Designing a minibinder against the MEIS N-terminal domain of UNC-62

The target is the MEIS N-terminal domain of homeobox protein unc-62 from Caenorhabditis briggsae.

Target sequence: SSDVCSSASFKDDLNEFVKHTQENADKQYYQPNPQLDQIMLQSIQMLRFHLLELEKVHELCDNFCNRYVTCLKGKMPLDIVGDERA

Starting binder, the first template: NPPREFMKASVAIQRPKIKATMAVFNAQVDQVGIENAGGEVSEETLESARELLEKFGQRALRRADAFA

This is the structural model for those sequences.
Amino acid sequence: SSDVCSSASFKDDLNEFVKHTQENADKQYYQPNPQLDQIMLQSIQMLRFHLLELEKVHELCDNFCNRYVTCLKGKMPLDIVGDERA
Amino acid sequence: NPPREFMKASVAIQRPKIKATMAVFNAQVDQVGIENAGGEVSEETLESARELLEKFGQRALRRADAFA
């Protein structure tokens, strides 16, 4: 299984943005631009929102599969499924 | 397998949204360049920003595809 998480993608993008900013601070022609910085940070946040939607769907699918497997191991579909994460 | 099919459908919905988000932010970077054509923002800075934005978009697409 893959360890797919929008947190990991978000952290990767933030780290790359910070690294990019630090590396550019040493360059001769570096021109910090708050508008560009805001665009980069907003893009990271918006991309995170899209991935968070997929994470929520994945969690629902996993919860459904886990409950189904538990019912099969019990050999009776008698489990009362609550909206608990366990 | 219904859960797998539902996950695939969800990825198919989100992929174009990710691409649309990238198009919006690419246009905003381009607009910064237009507004600063007098040299306030260097071409190197704009190109570096475009490359970074491209990395964000491709990483998001790879992460989305991994759900399916």

Every structure described here, and every gain, loss or lack of change, is estimated by computation rather than measured.

The first mutant, S10L/Q14E/K17R, edits the binder's first helix. Ser10 touches target Val57, Gln14 hydrogen-bonds to target His50 and lies against Leu54, and Lys17 only grazes His50. The mutant ranks level with the template, which is kept. Leu10 reaches target Leu54 as binder Met7 loses it, while Glu14 and Arg17 repeat the old contacts, so the net change is probably small.

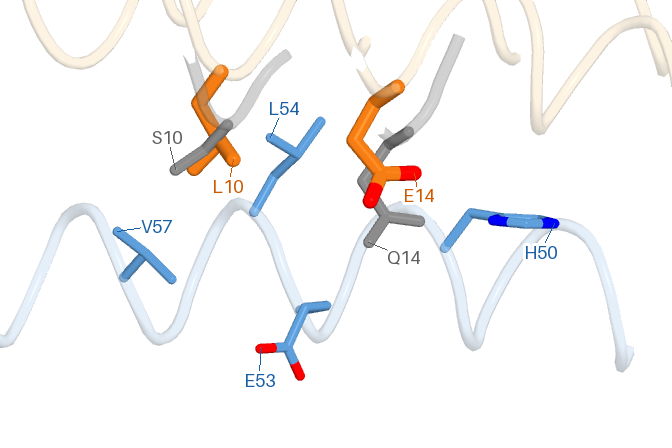
Q14E and S10L, with old side chains in gray, new ones in orange, and target His50, Glu53, Leu54 and Val57 in blue. Throughout, dashed lines are the polar contacts of just the one model drawn; the discussion ignores those that don't recur across predictions.

F6L/A20G replaces Phe6, which rests on target Val57, and Ala20, which has no lasting contact with the target. The pair is predicted to be tolerated, but brings no gain and is not adopted. Leu6 still meets Val57, suggesting that this contact does not need an aromatic ring.

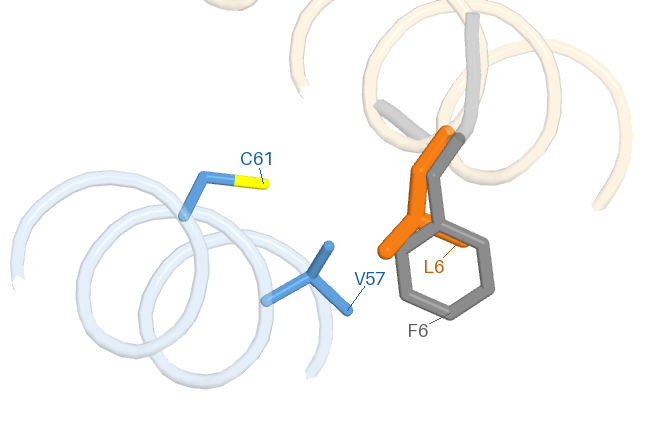
F6L beside target Val57 and Cys61.

In P3F/M7K/T21I, the old Pro3 touches target Cys61, Phe64 and Cys65, and Met7 touches Leu54, Val57 and His58. Thr21 sits against target Met46 and Leu47 and hydrogen-bonds to His50. This mutant ranks worse. Phe3 keeps the proline's partners, but Lys7 leaves Leu54 and Val57 and forms a salt bridge with target Asp62, and Ile21 has no hydroxyl to offer His50. Either the lost nonpolar contacts or the lost hydrogen bond could be responsible.

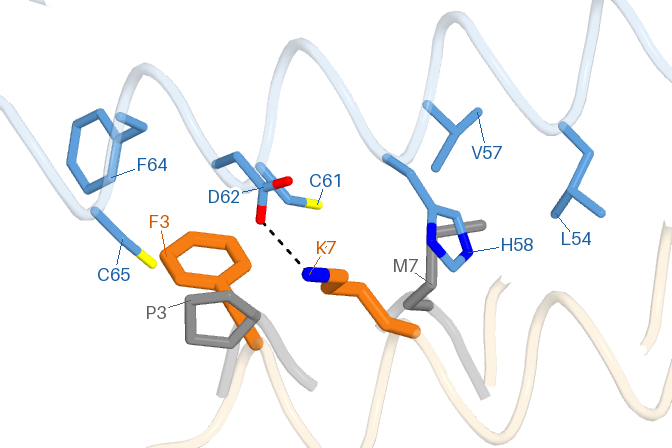
M7K and P3F with target Leu54, Val57, His58, Cys61, Asp62, Phe64 and Cys65.

S10L/Q28L puts leucine in place of two polar residues, Ser10 against target Val57 and Gln28 against target Ile39. The ranking is about the same, and the template stays. Each leucine keeps the original partner, so making these two contacts more hydrophobic appears to add little.

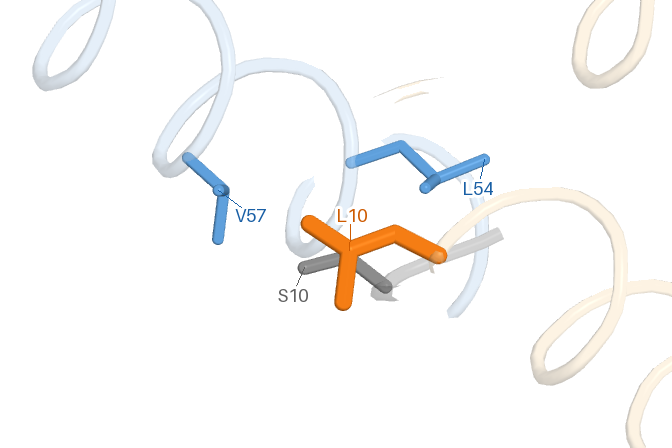
S10L near target Leu54 and Val57.

Q14E/E40K changes Gln14, which contacts target His50 and Leu54, and reverses the charge of Glu40, a loop residue that brushes target Gln31. The edits are predicted to be neutral and are not retained. Glu14 preserves the hydrogen bond to His50, and Lys40 remains at the fringe of the interface, where its charge probably matters little.

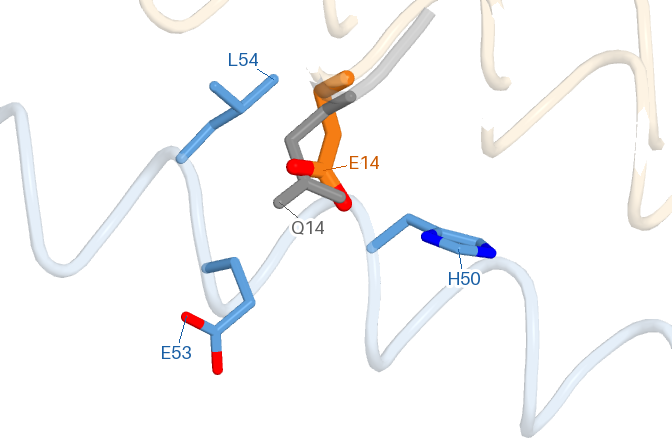
Q14E with target His50, Glu53 and Leu54.

V29Y/A64W brings in two large aromatic residues. Val29 contacts target Leu36, while Ala64, on the second helix, scarcely reaches target Leu51 and Leu54. The added bulk is predicted to be tolerated, without displacing the template. Tyr29 extends to target Ile39, and Trp64 lies against Glu53 and Leu54 and hydrogen-bonds to the His50 backbone. Binder Pro3 and Met7 lose contacts, however, which may offset these gains.

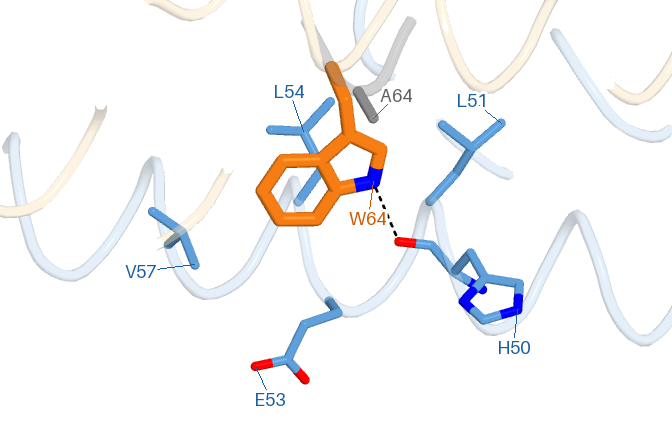
A64W among target His50, Leu51, Glu53, Leu54 and Val57.

V29R/T45E/R59A alters charge at three sites. Val29 touches target Leu36, Thr45 skims Tyr29, Gln31 and Leu36, and Arg59 touches target Asp12 and forms salt bridges with Asp13 and Glu16. The combination is predicted to be damaging. The binder shifts, Arg29 makes only faint contact, and Ala59 meets target Phe17 but cannot pair with the acidic patch. Losing those salt bridges is a plausible cause, though the other edits may contribute.

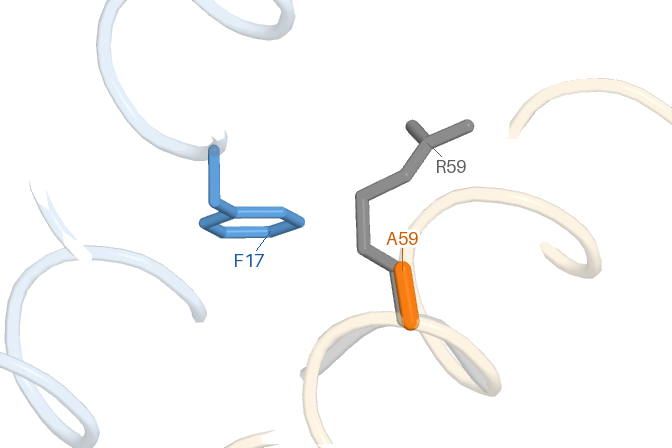
R59A near target Phe17, with the old binder overlaid on the new pose.

A49S/L53F/F67L lies entirely on the second helix. Ala49 is just within reach of target Leu36 and Met40, Leu53 touches Met40, and Phe67 touches target Val4, Leu54, Glu55 and His58. The mutant ranks slightly better and becomes the template. Phe53 spans target Met40, Ser43, Ile44 and Leu47, Ser49 settles against Leu36, and Leu67 keeps its partners except Val4. The ring at position 53 may cover this largely nonpolar surface more fully, but no mutant tests it alone.

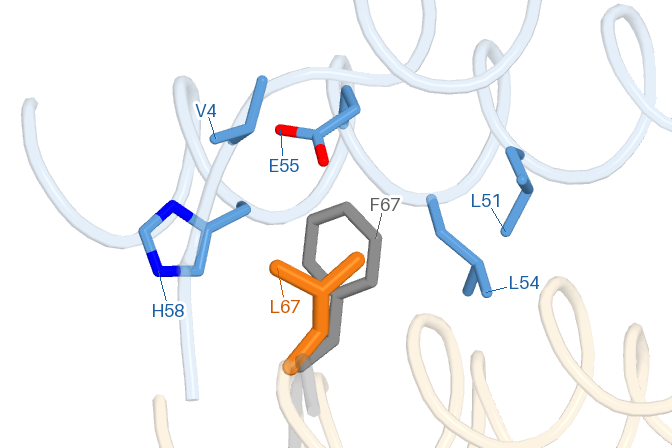
F67L with target Val4, Leu51, Leu54, Glu55 and His58.

On this template, S10L/V11L enlarges Ser10, next to target Val57, and Val11, next to target Leu54. It ranks no differently and is set aside. Leu10 picks up Leu54 while Leu11 and binder Met7 draw away from it, which looks like an exchange of contacts among neighbours.

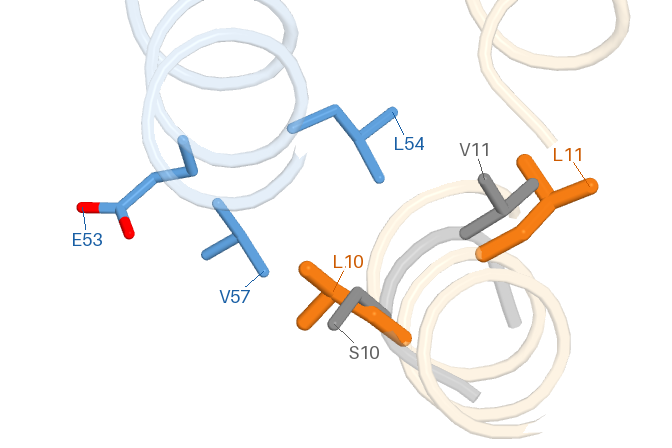
S10L and V11L facing target Glu53, Leu54 and Val57.

P3I/K17Q replaces Pro3, which meets target Cys61, Phe64 and Cys65, and Lys17, which now leans on target His50. The pair is predicted to be tolerated, and the template is unchanged. Both new side chains keep the old partners, consistent with neither site depending on its original residue.

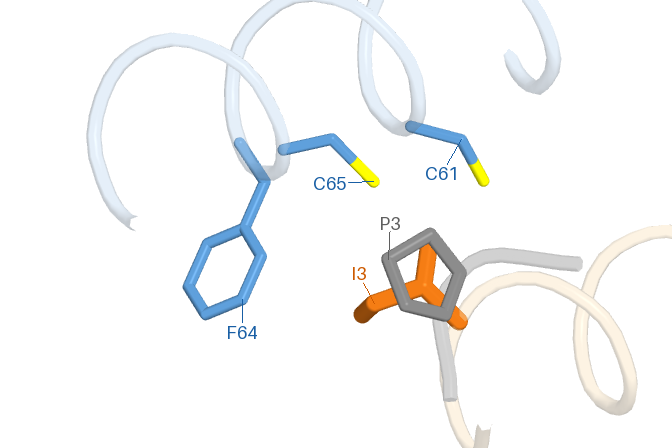
P3I beside target Cys61, Phe64 and Cys65.

F25I/S48Q edits one site on each helix. Phe25 lies across target Ile39, Met40 and Ser43, and Ser48 hydrogen-bonds to target His20. The mutant ranks far worse. Ile25 no longer reaches Met40, and the longer Gln48 bonds to target Asn24 instead of His20. A branched side chain may be a poor substitute for the flat ring, or the His20 bond may matter; the two effects cannot be separated here.

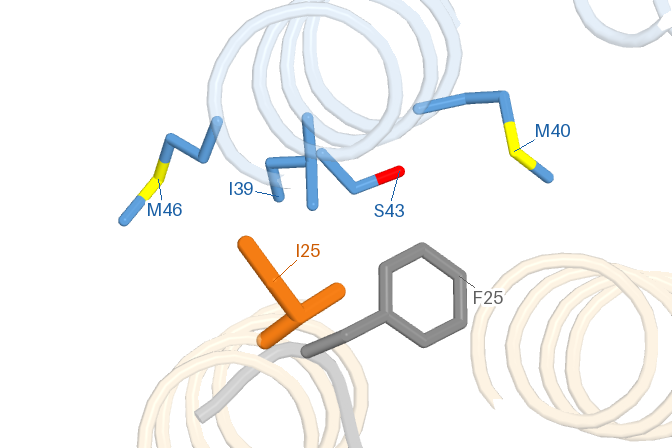
F25I with target Ile39, Met40, Ser43 and Met46.

S10A/Q28L/F56L changes Ser10 and Gln28, which touch target Val57 and Ile39 respectively, along with Phe56, which contacts target Asp13, Glu16, Phe17, Met40 and Ile44. Together the edits are predicted to be damaging. Ala10 and Leu28 keep their partners. Leu56 gains target Phe10 but gives up Glu16, Phe17 and Met40, and binder Ser48 loses its bond to His20. In this template, the smaller side chain may loosen the second helix's fit.

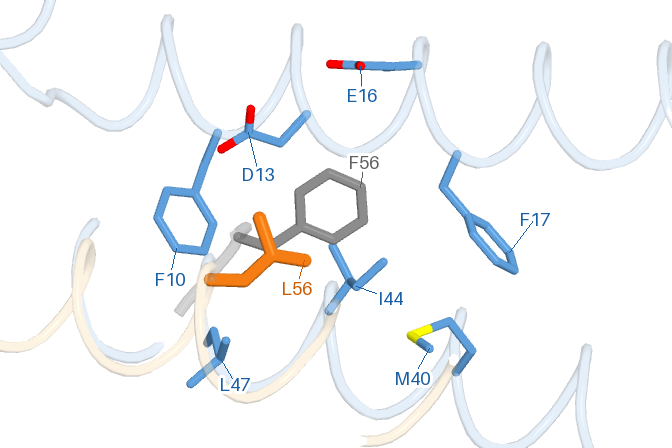
F56L among target Phe10, Asp13, Glu16, Phe17, Met40, Ile44 and Leu47.

K17R/F56I swaps the same phenylalanine, with its broad set of partners, and Lys17, which touches target His50. It ranks worse than the template. Arg17 stays on His50, whereas Ile56 retains only target Ile44. Since K17R is tolerated in the first mutant, the shrunken contact at position 56 is the likelier cause.

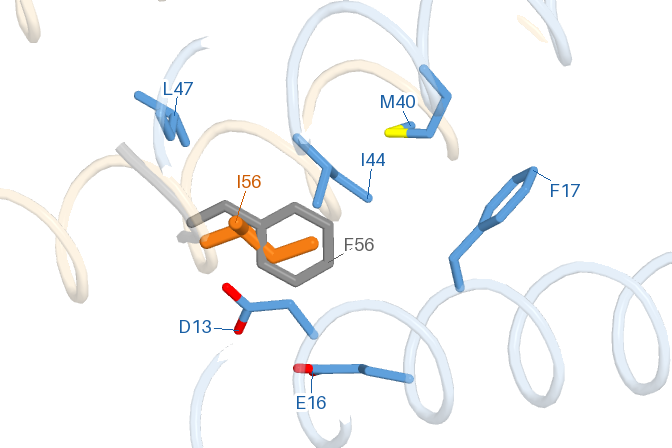
F56I among target Asp13, Glu16, Phe17, Met40, Ile44 and Leu47.

S10P/T45Q replaces Ser10, against target Val57, and Thr45, now against target Tyr30. The pair is predicted to be advantageous and is carried forward as the template. Pro10 keeps Val57, while Gln45 lies along target Tyr29 and Tyr30 and hydrogen-bonds to the Gln31 backbone. Binder Gln14 and Lys17 also gain hydrogen bonds with target His50. Glutamine's length and amide seem suited to the target loop, and proline, which often bends helices, may adjust the first helix's position. Either could account for the gain.

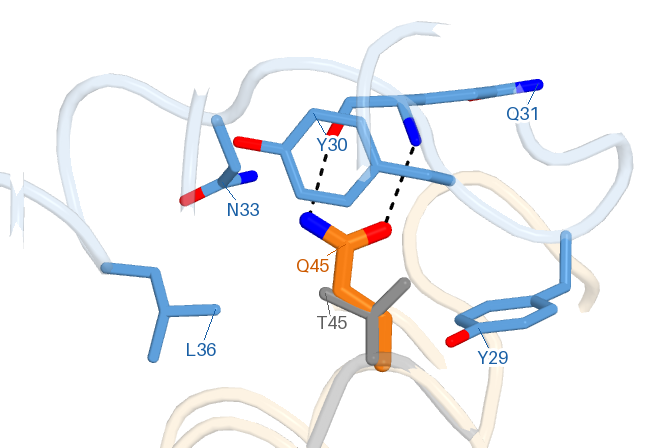
T45Q with target Tyr29, Tyr30, Gln31, Asn33 and Leu36.

P3I/E40K revisits Pro3, which now touches only target Cys65, and Glu40, still in glancing contact with target Gln31. The ranking hardly moves, so the template stands. Ile3 and Lys40 reproduce the old contacts, and binder Met7 moves from target Val57 toward Asp62 and Cys65 with no apparent benefit.

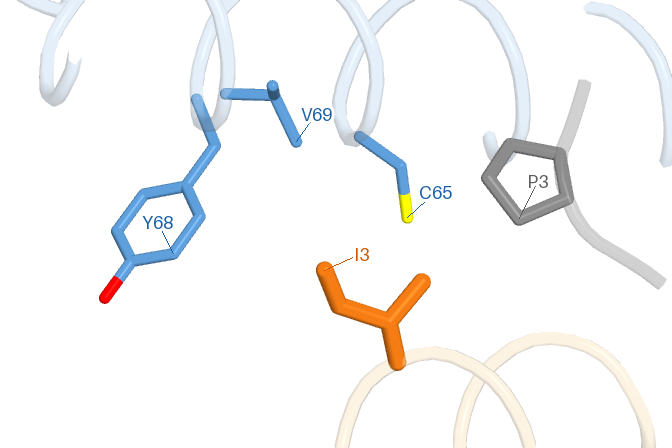
P3I near target Cys65, Tyr68 and Val69, with the old binder overlaid on the new pose.

P3Y/S48H places rings at Pro3, beside target Cys65, and at Ser48, the hydrogen-bond partner of target His20. This mutant is predicted to be tolerated and is not taken further. Tyr3 adds a hydrogen bond to target Asn66, and His48 trades His20 for a bond to target Tyr29. The His20 bond thus seems replaceable, which tentatively points to Phe25 as the greater loss in F25I/S48Q.

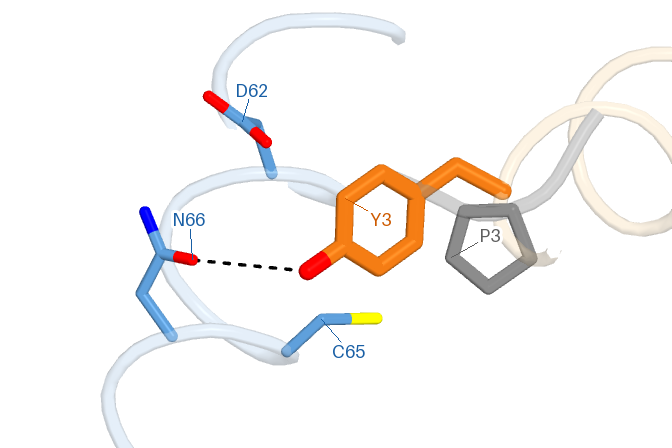
P3Y with target Asp62, Cys65 and Asn66.

N1Y/I18M changes the terminal Asn1, which has no stable target partner, and Ile18, which touches target His50. It ranks alongside the template and is not kept. Tyr1 reaches target His58 and bonds through its backbone to Asp62, and Met18 adds target Leu51. These gains may be cancelled by contacts lost at binder Pro3, Lys17 and Leu67.

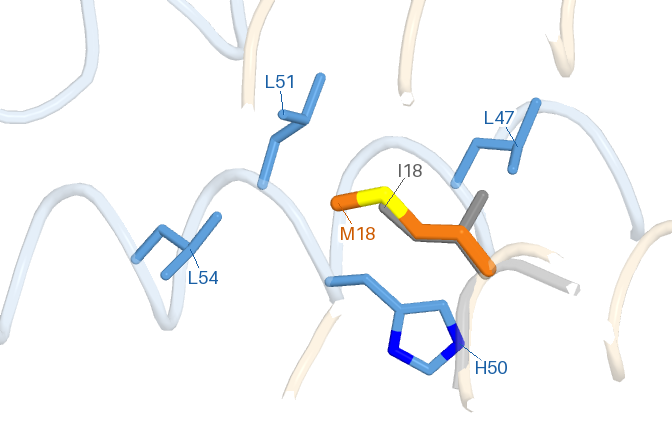
I18M near target Leu47, His50, Leu51 and Leu54.

E44K/F56L edits Glu44, which rests on target Tyr29, and Phe56, which now contacts target Asp13, Glu16, Met40 and Ile44. The mutant ranks slightly better and takes over as the template. Lys44 stays on Tyr29 and Leu56 loses Met40, so the contacts do not explain the gain. Leucine may cost less than it does in S10A/Q28L/F56L because it keeps Glu16 here, and this template has no contact between position 56 and target Phe17 to lose.

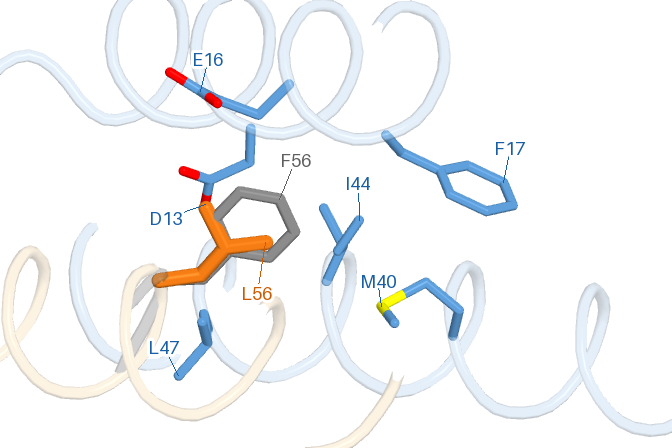
F56L with target Asp13, Glu16, Phe17, Met40, Ile44 and Leu47.

Q14L/E40Y/Q45L makes three sites more hydrophobic. Gln14 hydrogen-bonds to target Glu53 and the His50 backbone, Glu40 grazes target Gln31, and Gln45 bonds to the Gln31 backbone while touching Tyr29 and Tyr30. The result is predicted to be damaging. Leu14 stays against target His50 and Leu54, Tyr40 remains peripheral, and Leu45 adds target Asn24 and Leu36. Neither leucine can make the glutamines' hydrogen bonds, a loss that probably outweighs the extra contact.

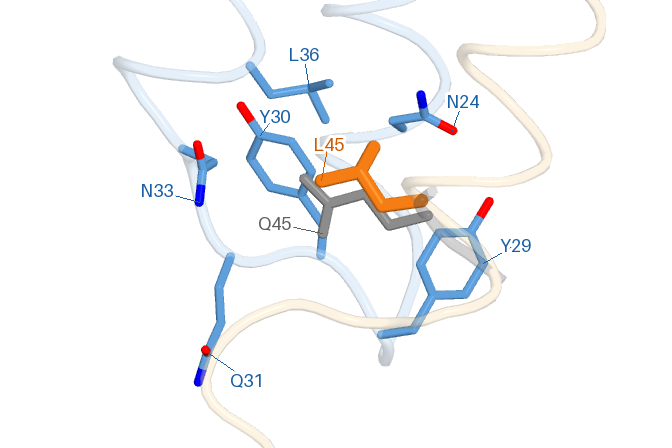
Q45L with target Asn24, Tyr29, Tyr30, Gln31, Asn33 and Leu36.

The best design overall is the template produced by E44K/F56L. It carries S10P/E44K/T45Q/A49S/L53F/F56L/F67L, ranks far better than the starting binder, and has a confidently predicted interface.

Final binder sequence: NPPREFMKAPVAIQRPKIKATMAVFNAQVDQVGIENAGGEVSEKQLESSRELFEKLGQRALRRADALA

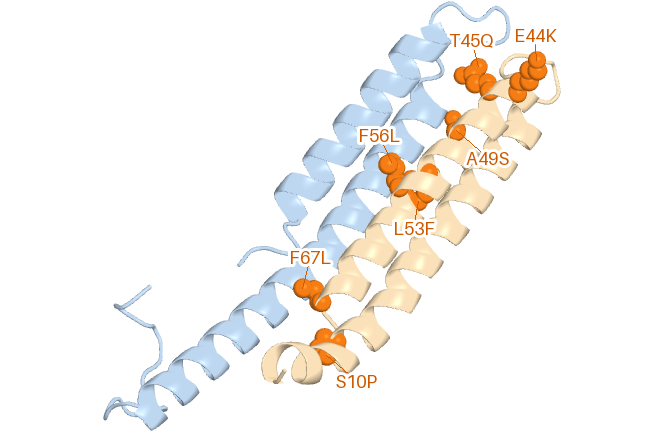
The whole final complex, with the target in pale blue, the binder in pale orange and the side chains that differ from the start as orange spheres.

For this target, the predictions favor a binder with a hydrophobic centre and well-placed polar groups around it. Binder Phe25 and Phe53 cover the target helix from Ile39 to Leu47, supported by Leu52 and Leu56, and aromatic rings appear to suit positions 25 and 53. Position 56 takes phenylalanine or, depending on the accompanying edits, leucine. Nonpolar residues at binder positions 7, 10, 11 and 67 meet the patch around target Leu54 and Val57.

Among polar contacts, the predictions favor glutamine at position 45 for the target loop at Tyr29 to Gln31, hydrogen-bonding side chains at 14 and 21 for target His50, and basic residues at 55, 59 and 63 opposite target Asp12, Asp13 and Glu16. Larger side chains at positions 1, 3 and 64, or leucine at 10, bring no predicted advantage. The edits to avoid, each seen only in combination with others, are isoleucine at 21, 25 or 56, a positive charge at 7 or 29, removal of Arg59, and leucine in place of the hydrogen-bonding glutamines at 14 and 45.